# Reshaping a minibinder against a Jeongeupia head-tail joining protein

Target, a head-tail joining protein from Jeongeupia: MGSPADRHLYGSLRSLLRTFGEPAVLDDGTVIRVLFDAPVKLEGLPGGISLVDNLPTARYRLADLPAGTTTLHRRLITLRGQTWLVANVEPGDDGTERAQLGVRS

Starting binder, 91 residues: YNIYDIAKKILELAHGLREILEKEKKGHKGKKERKKAVKEIKKNLSKLEQLLKKEPEENEEFDKKYEEKAKRFKEYLENGDYEEFLKSILQ

Predicted starting complex, target first:
Amino acid sequence: MGSPADRHLYGSLRSLLRTFGEPAVLDDGTVIRVLFDAPVKLEGLPGGISLVDNLPTARYRLADLPAGTTTLHRRLITLRGQTWLVANVEPGDDGTERAQLGVRS
Amino acid sequence: YNIYDIAKKILELAHGLREILEKEKKGHKGKKERKKAVKEIKKNLSKLEQLLKKEPEENEEFDKKYEEKAKRFKEYLENGDYEEFLKSILQ
């Protein structure tokens, strides 16, 4: 029911995920596309700074989740050759969810 | 800024570019606005390329693939292939 501009932005997010996203495999085998943001690598600096760079994140459209799934919070996903725990989630204002990814399954 | 924020900005600018092109097809002047919009889109594509280069090395293959896509979009804009650019990024 949104304006024509809203419809274009929604479709464009799908296009952006197709274009710039990468595949992530959900724990039920479903493949979705996510925008992955890795923390900045600070190996050359003294300690303490790496704590600010925290967890990598993945952002995805909620509409791409399997039927009956409204969030990936506490779920496992596999991307970049690694299985991640979705430790925290933050809803976007555009039908997306941003997951903070923890190591270990 | 992050990849998601830059991508949304590029989408907003692309929608603006499409509107300018539609006005030009109807005979309205829009060359100055079009050049400005293209410049801003290129600027943000360059920001995206820079962000992708700063990703961890263990994923260099993914980073290179993303840089290649951003380069292709910039080539569309440089060659004046605006309809191909819009078709690729707004779908």

The site combined a target helix bearing Ser12, Leu16, Thr19 and Phe20 with strand residues including Leu35. Around its hydrophobic middle lay the target's charged Glu22, Asp37, Arg59, Arg80 and Asp94. The binder engaged it mainly through its first and third helices.

All structures and binding effects described here were predicted, not measured. Each mutant was made from the best binder so far, called the working design, and compared with it.

## Glu60 to Asp

Binder Glu60 sat in a loop with no steady target contact. With Asp there, the binder was predicted to hold the target about as firmly. The shorter acid found no steady partner either.

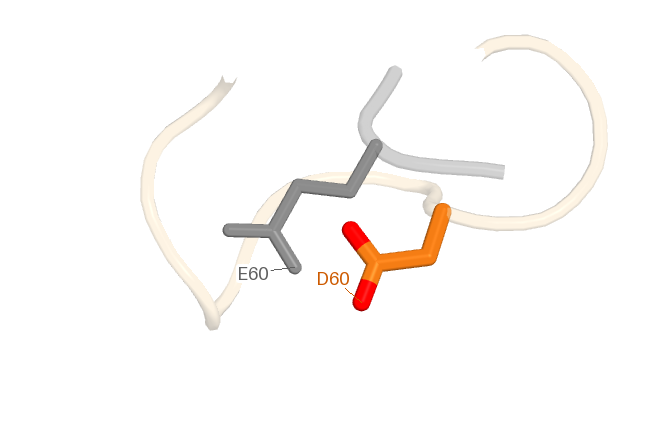
Glu60 to Asp, with the old side chain gray and the new orange; target residues, blue elsewhere, are too distant to appear. Dashes in these pictures mark polar contacts in a single prediction; the text follows the consensus of the predictions, so the two can differ.

## Phe62 to Tyr

Phe62, on the binder's third helix, rested against target Glu22 and Arg80. Computed affinity after the swap stood roughly level with the working design's. The pose shifted, but Tyr kept both neighbors, and its hydroxyl apparently added little.

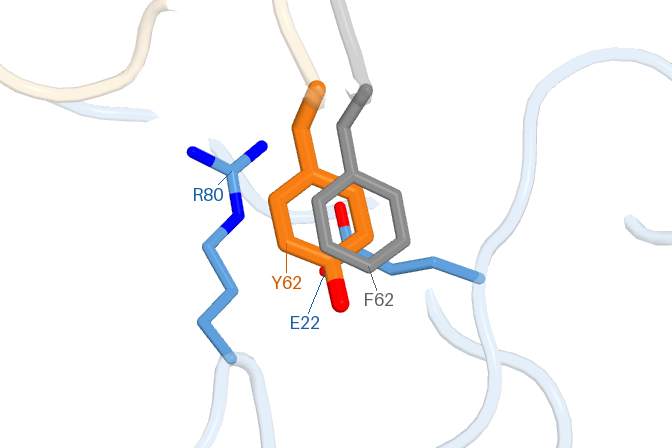
Phe62 to Tyr beside target Glu22 and Arg80.

## Tyr4 to Glu and Phe73 to Met

On the binder's first helix, Tyr4 lay against target Leu35 and Arg59 and hydrogen-bonded to Asp94; on the third, Phe73 covered target Thr19 and Phe20. The predicted verdict was an impaired binder. No reliable pose emerged. Losing aromatic packing was a plausible cause, though neither swap was tested alone.

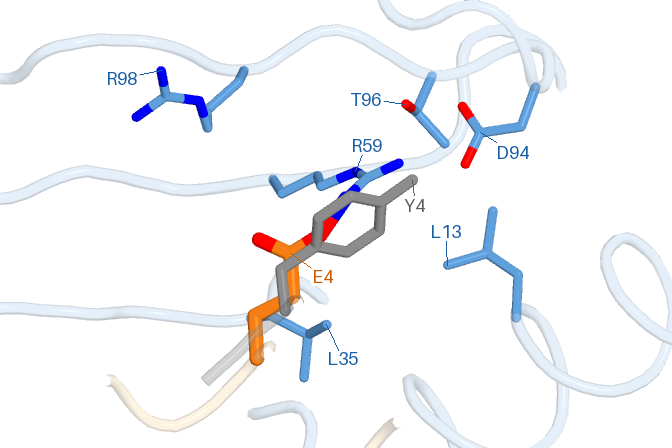
Tyr4 to Glu near target Leu35, Arg59 and Asp94.

## Arg18 to Lys

The binder's Arg18, on the first helix, had no lasting target contact. Swapping it for Lys hardly changed modelled binding. Lys kept the positive charge and likewise stayed unengaged.

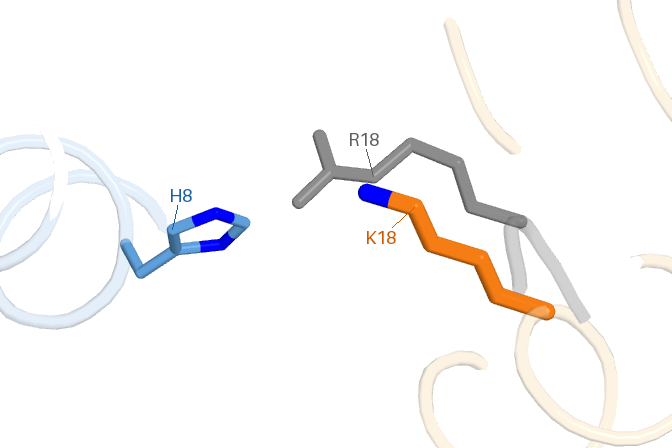
Binder Arg18 to Lys near target His8.

## Glu55 to His and Pro56 to Ala

In a binder loop, Glu55 had no steady partner, while Pro56 touched target Ala38. The pair of swaps was predicted to lower affinity. The binder could not be placed with confidence; removing proline may have loosened the loop, but His55 could also have contributed.

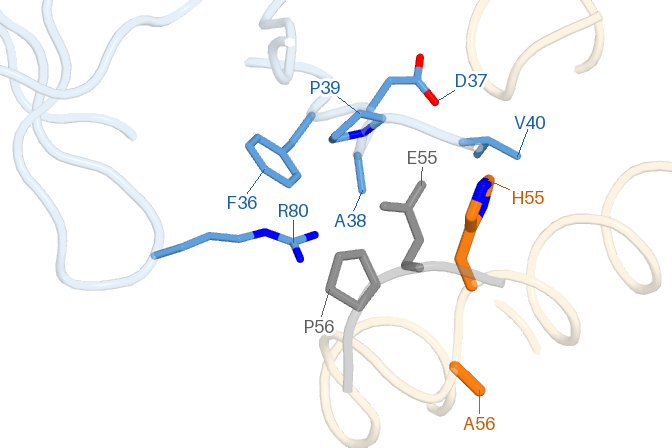
Glu55 to His and Pro56 to Ala near target Asp37, Ala38 and Pro39.

## Ala7 to Phe and Tyr66 to Trp

Binder Ala7, on the first helix, sat against target Leu16. Binder Tyr66, on the third, leaned on target Phe20 and hydrogen-bonded to its backbone and to Glu22. The prediction classed this mutant as affinity-reducing. Its pose was uncertain, and either larger ring might have crowded the interface.

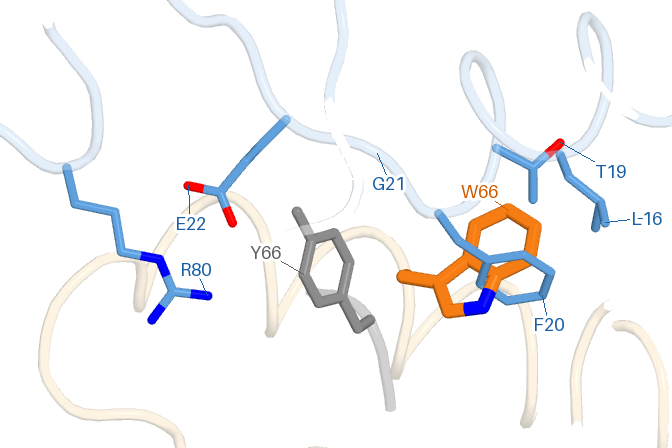
Tyr66 to Trp, laid onto the earlier pose, near target Phe20 and Glu22.

## Ala7 to Asp

Binder Ala7, the neighbor of target Leu16, was next changed alone. With Asp, the binder was expected to hold the target less firmly. No dependable pose resulted, perhaps because burying a carboxylate against hydrophobic side chains is costly.

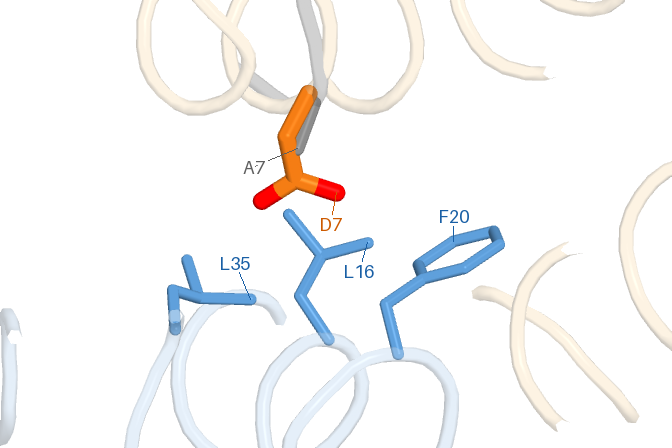
Ala7 to Asp, laid onto the earlier pose, near target Leu16, Phe20 and Leu35.

## Tyr66 to Glu

Binder Tyr66 engaged both Phe20 and Glu22 of the target. Predicted affinity with Glu fell below the working design's. The new contacts were unclear, but the swap removed the ring and probably brought a negative charge toward target Glu22.

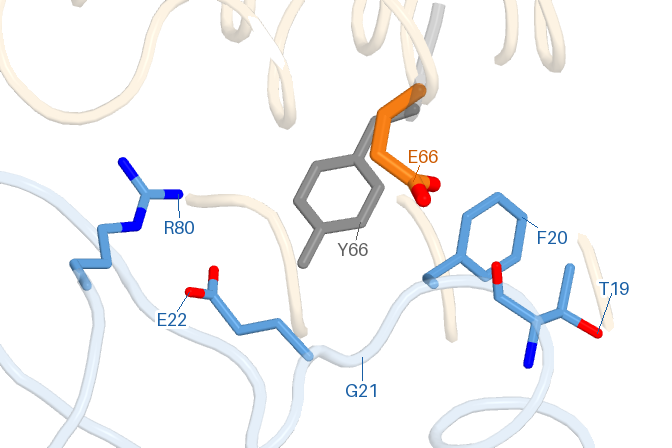
Tyr66 to Glu near target Phe20, Glu22 and Arg80.

## Leu11 to Val and Tyr66 to Trp

Leu11, on the binder's first helix, touched target Ser12 and Leu16, while binder Tyr66 bonded to target Phe20 and Glu22. The modelled result was a roughly equivalent binder. Val kept both neighbors; Trp lost the hydrogen bonds but lay against target Phe20 and Leu35, possibly a fair trade. That cast suspicion on Phe7 in the earlier pairing, although Val11 might have compensated here.

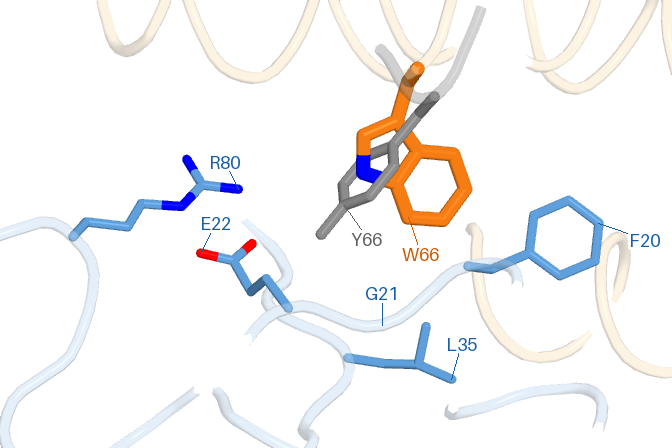
Tyr66 to Trp near target Phe20, Glu22 and Leu35.

## Glu57 to Gln

Binder Glu57, in a loop, only grazed target Lys41. Gln left predicted binding essentially unchanged. It gained a hydrogen bond to the backbone of target Ala38, perhaps worth little in competition with water. The starting sequence remained the working design.

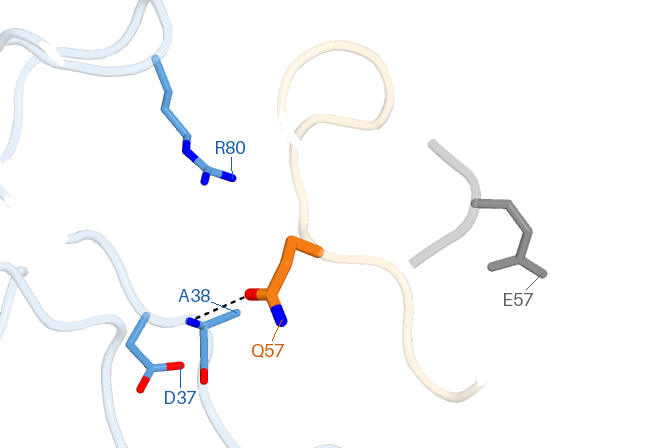
Glu57 to Gln, with the old binder laid onto the new pose, near target Asp37, Ala38 and Arg80.

## Ile3 to Tyr and Glu12 to Met

On the binder's first helix, Ile3 brushed target Phe36 and Asp37, and Glu12 scarcely reached target Leu9. The computed verdict was an improved binder, and both swaps entered the working design.

Tyr3 settled against target Phe20, Leu35 and Asp37, hydrogen-bonded to the Phe20 backbone and made a backbone hydrogen bond with Asp37. Met12 had no steady contact. Binder Ile10 gained contact with target Phe20 as binder Phe73 lost it. Tyr3 seemed the likelier contributor, though the swaps came together.

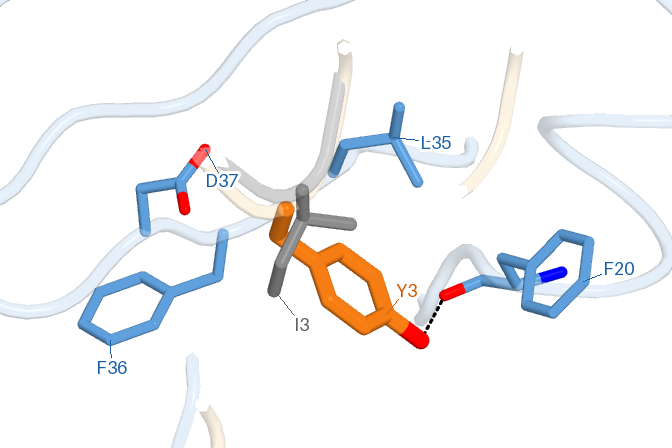
Ile3 to Tyr among target Phe20, Leu35, Phe36 and Asp37.

## Ala7 to Gly

Binder Ala7 now touched both Leu16 and Phe20 of the target. Gly was predicted to lower affinity sharply. No convincing pose remained; deleting the methyl probably cost both packing and helix stability.

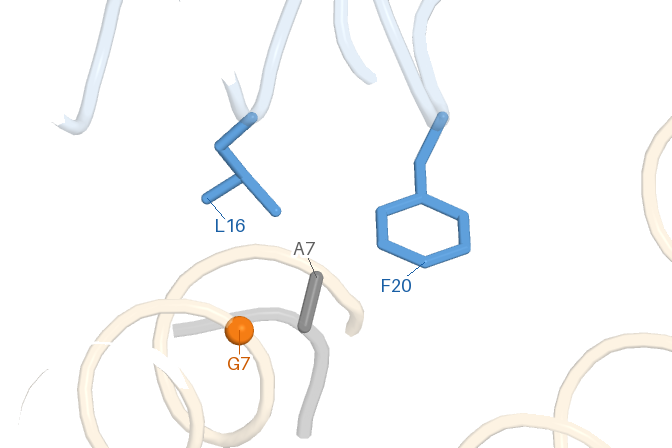
Ala7 to Gly beside target Leu16 and Phe20.

## Tyr4 to His and Phe62 to Leu

Binder Tyr4 contacted target Leu16, Leu35, Arg59 and Asp94, while binder Phe62 still met target Glu22 and Arg80. This mutant came out of the prediction as strongly affinity-reducing. Its placement was unreliable. His may have failed to span tyrosine's partners, but Leu62's share could not be separated.

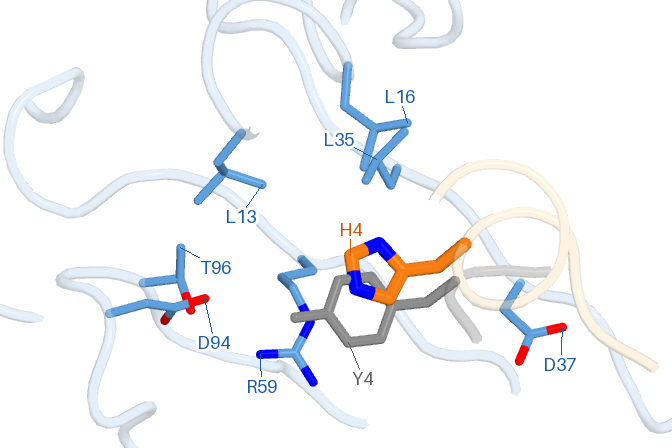
Tyr4 to His near target Leu16, Leu35, Arg59 and Asp94.

## Tyr3 to Leu

Binder Tyr3 bridged target Phe20, Leu35 and Asp37. With Leu, the modelled binder held the target less firmly. The pose was doubtful, but since both Ile and Leu accompanied poorer predictions, the position seemed to reward tyrosine's reach and hydroxyl over hydrophobicity alone.

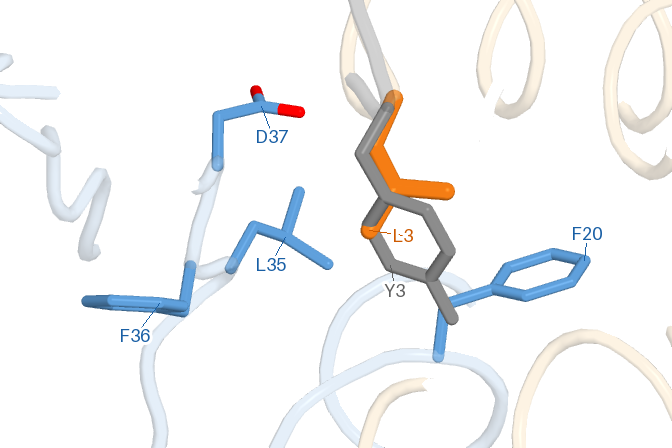
Tyr3 to Leu near target Phe20, Leu35 and Asp37.

## Asn2 to Arg and Ile89 to Asn

Asn2, in the binder's opening loop, lightly touched target Asp37; Ile89, on its fourth helix, made a backbone hydrogen bond with target Thr19. Computed affinity after these swaps stood far below the working design's. There was no trustworthy pose, and the old contacts did not explain so large a loss.

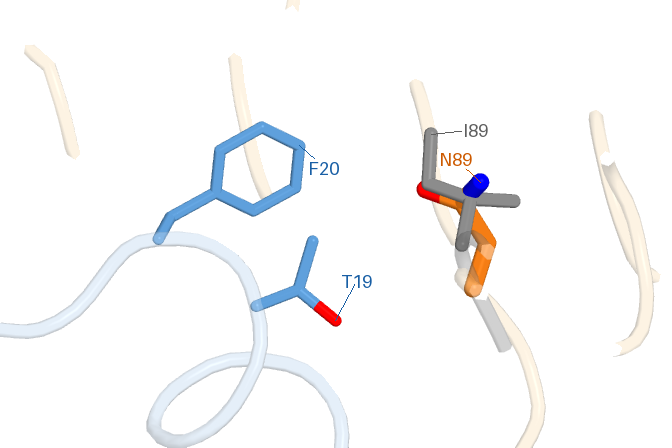
Ile89 to Asn near target Thr19 and Phe20.

## Ala7 to Arg

Binder Ala7 tucked its methyl against target Leu16 and Phe20. With Arg, the prediction was a severely impaired binder. No clear pose emerged, and a long, charged side chain presumably fitted badly in this tight, nonpolar spot.

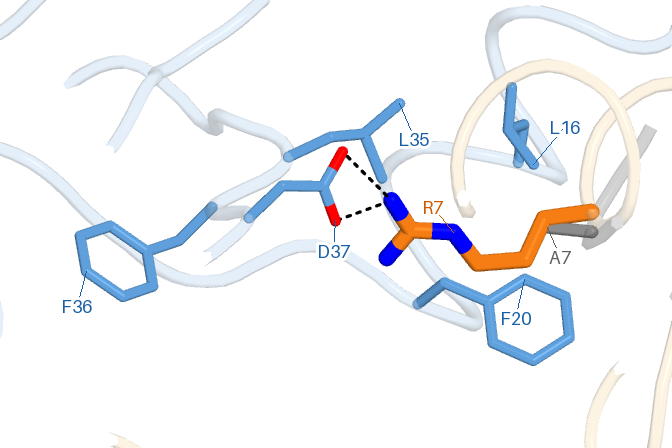
Ala7 to Arg near target Leu16, Phe20 and Leu35.

## Phe62 to Gln

Binder Phe62 presented a nonpolar ring to target Glu22 and Arg80. Gln helped predicted binding and was carried forward.

It kept both neighbors while the pose shifted. Binder Lys8 traded target Leu16 for Leu9, and binder His15 and Glu19 reached target His8, while binder Ile10 left target Phe20 and binder Glu55 left target Ala38. A flexible amide may have suited the charged pair better than either Phe or Tyr, though the gain could have come from the repositioning.

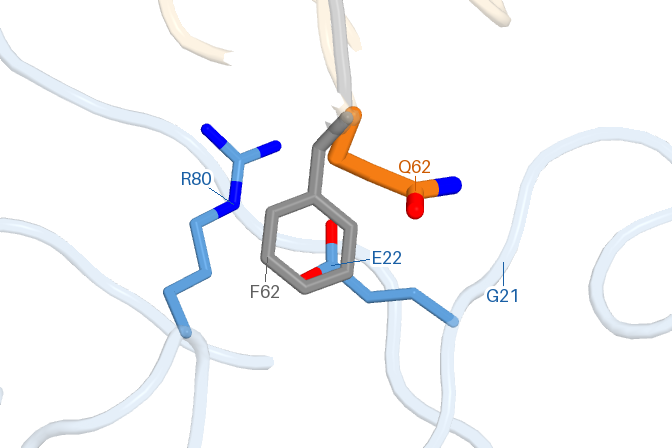
Phe62 to Gln beside target Gly21, Glu22 and Arg80.

## Leu11 to Thr

Binder Leu11 by now lay against target Leu16 and Phe20. Thr was predicted to enhance affinity greatly and joined the working design.

It nestled against target Ser12 and Leu16. Binder Lys8 regained target Leu16 and a salt bridge to Asp94, while binder His15 left target His8. A smaller, partly polar side chain may have let the helix seat better, though Thr showed no hydrogen bond to the target. Similarly sized Val had brought no gain, but in an earlier background and alongside Trp66.

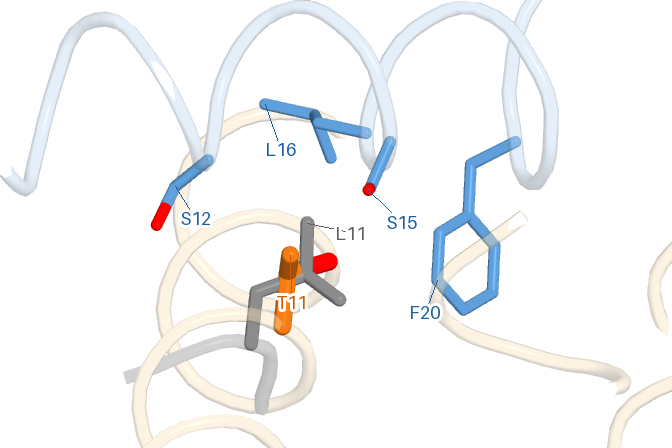
Leu11 to Thr near target Ser12, Ser15, Leu16 and Phe20.

## What this target wants from a binder

The best design carried Ile3 to Tyr, Leu11 to Thr, Glu12 to Met and Phe62 to Gln. Its predicted binding was far better than the start's, with a confidently modelled interface in which Met12 now touched target Leu9.

Final binder: YNYYDIAKKITMLAHGLREILEKEKKGHKGKKERKKAVKEIKKNLSKLEQLLKKEPEENEEQDKKYEEKAKRFKEYLENGDYEEFLKSILQ

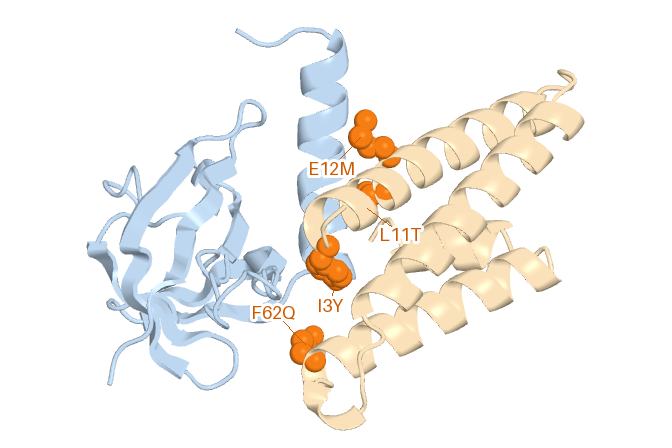
The final complex, with the target pale blue, the binder pale orange and the side chains changed from the start as orange spheres.

The predictions favored covering target Leu16, Phe20 and Leu35 with aromatic rings that also made hydrogen bonds. Binder Tyr3 and Tyr66 bonded to the target's Phe20 backbone, and binder Tyr4 to target Asp94. Trp was tolerated at position 66 alongside Val11. Binder position 7 did best with Ala, apparently needing something small, nonpolar and comfortable in a helix.

Around that core, the predictions preferred neutral polar side chains: Thr at binder position 11, by target Ser12, and Gln at 62, by target Glu22 and Arg80. Salt bridges completed the final model, from binder Lys8 to target Asp94 and from binder Glu60 and Asp63 to target Arg80.

They disfavored Gly or a charge at binder position 7, Leu at 3 and Glu at 66. Replacing binder Tyr4, Pro56, Phe73 or Ile89 also looked risky, though that evidence came only from paired swaps.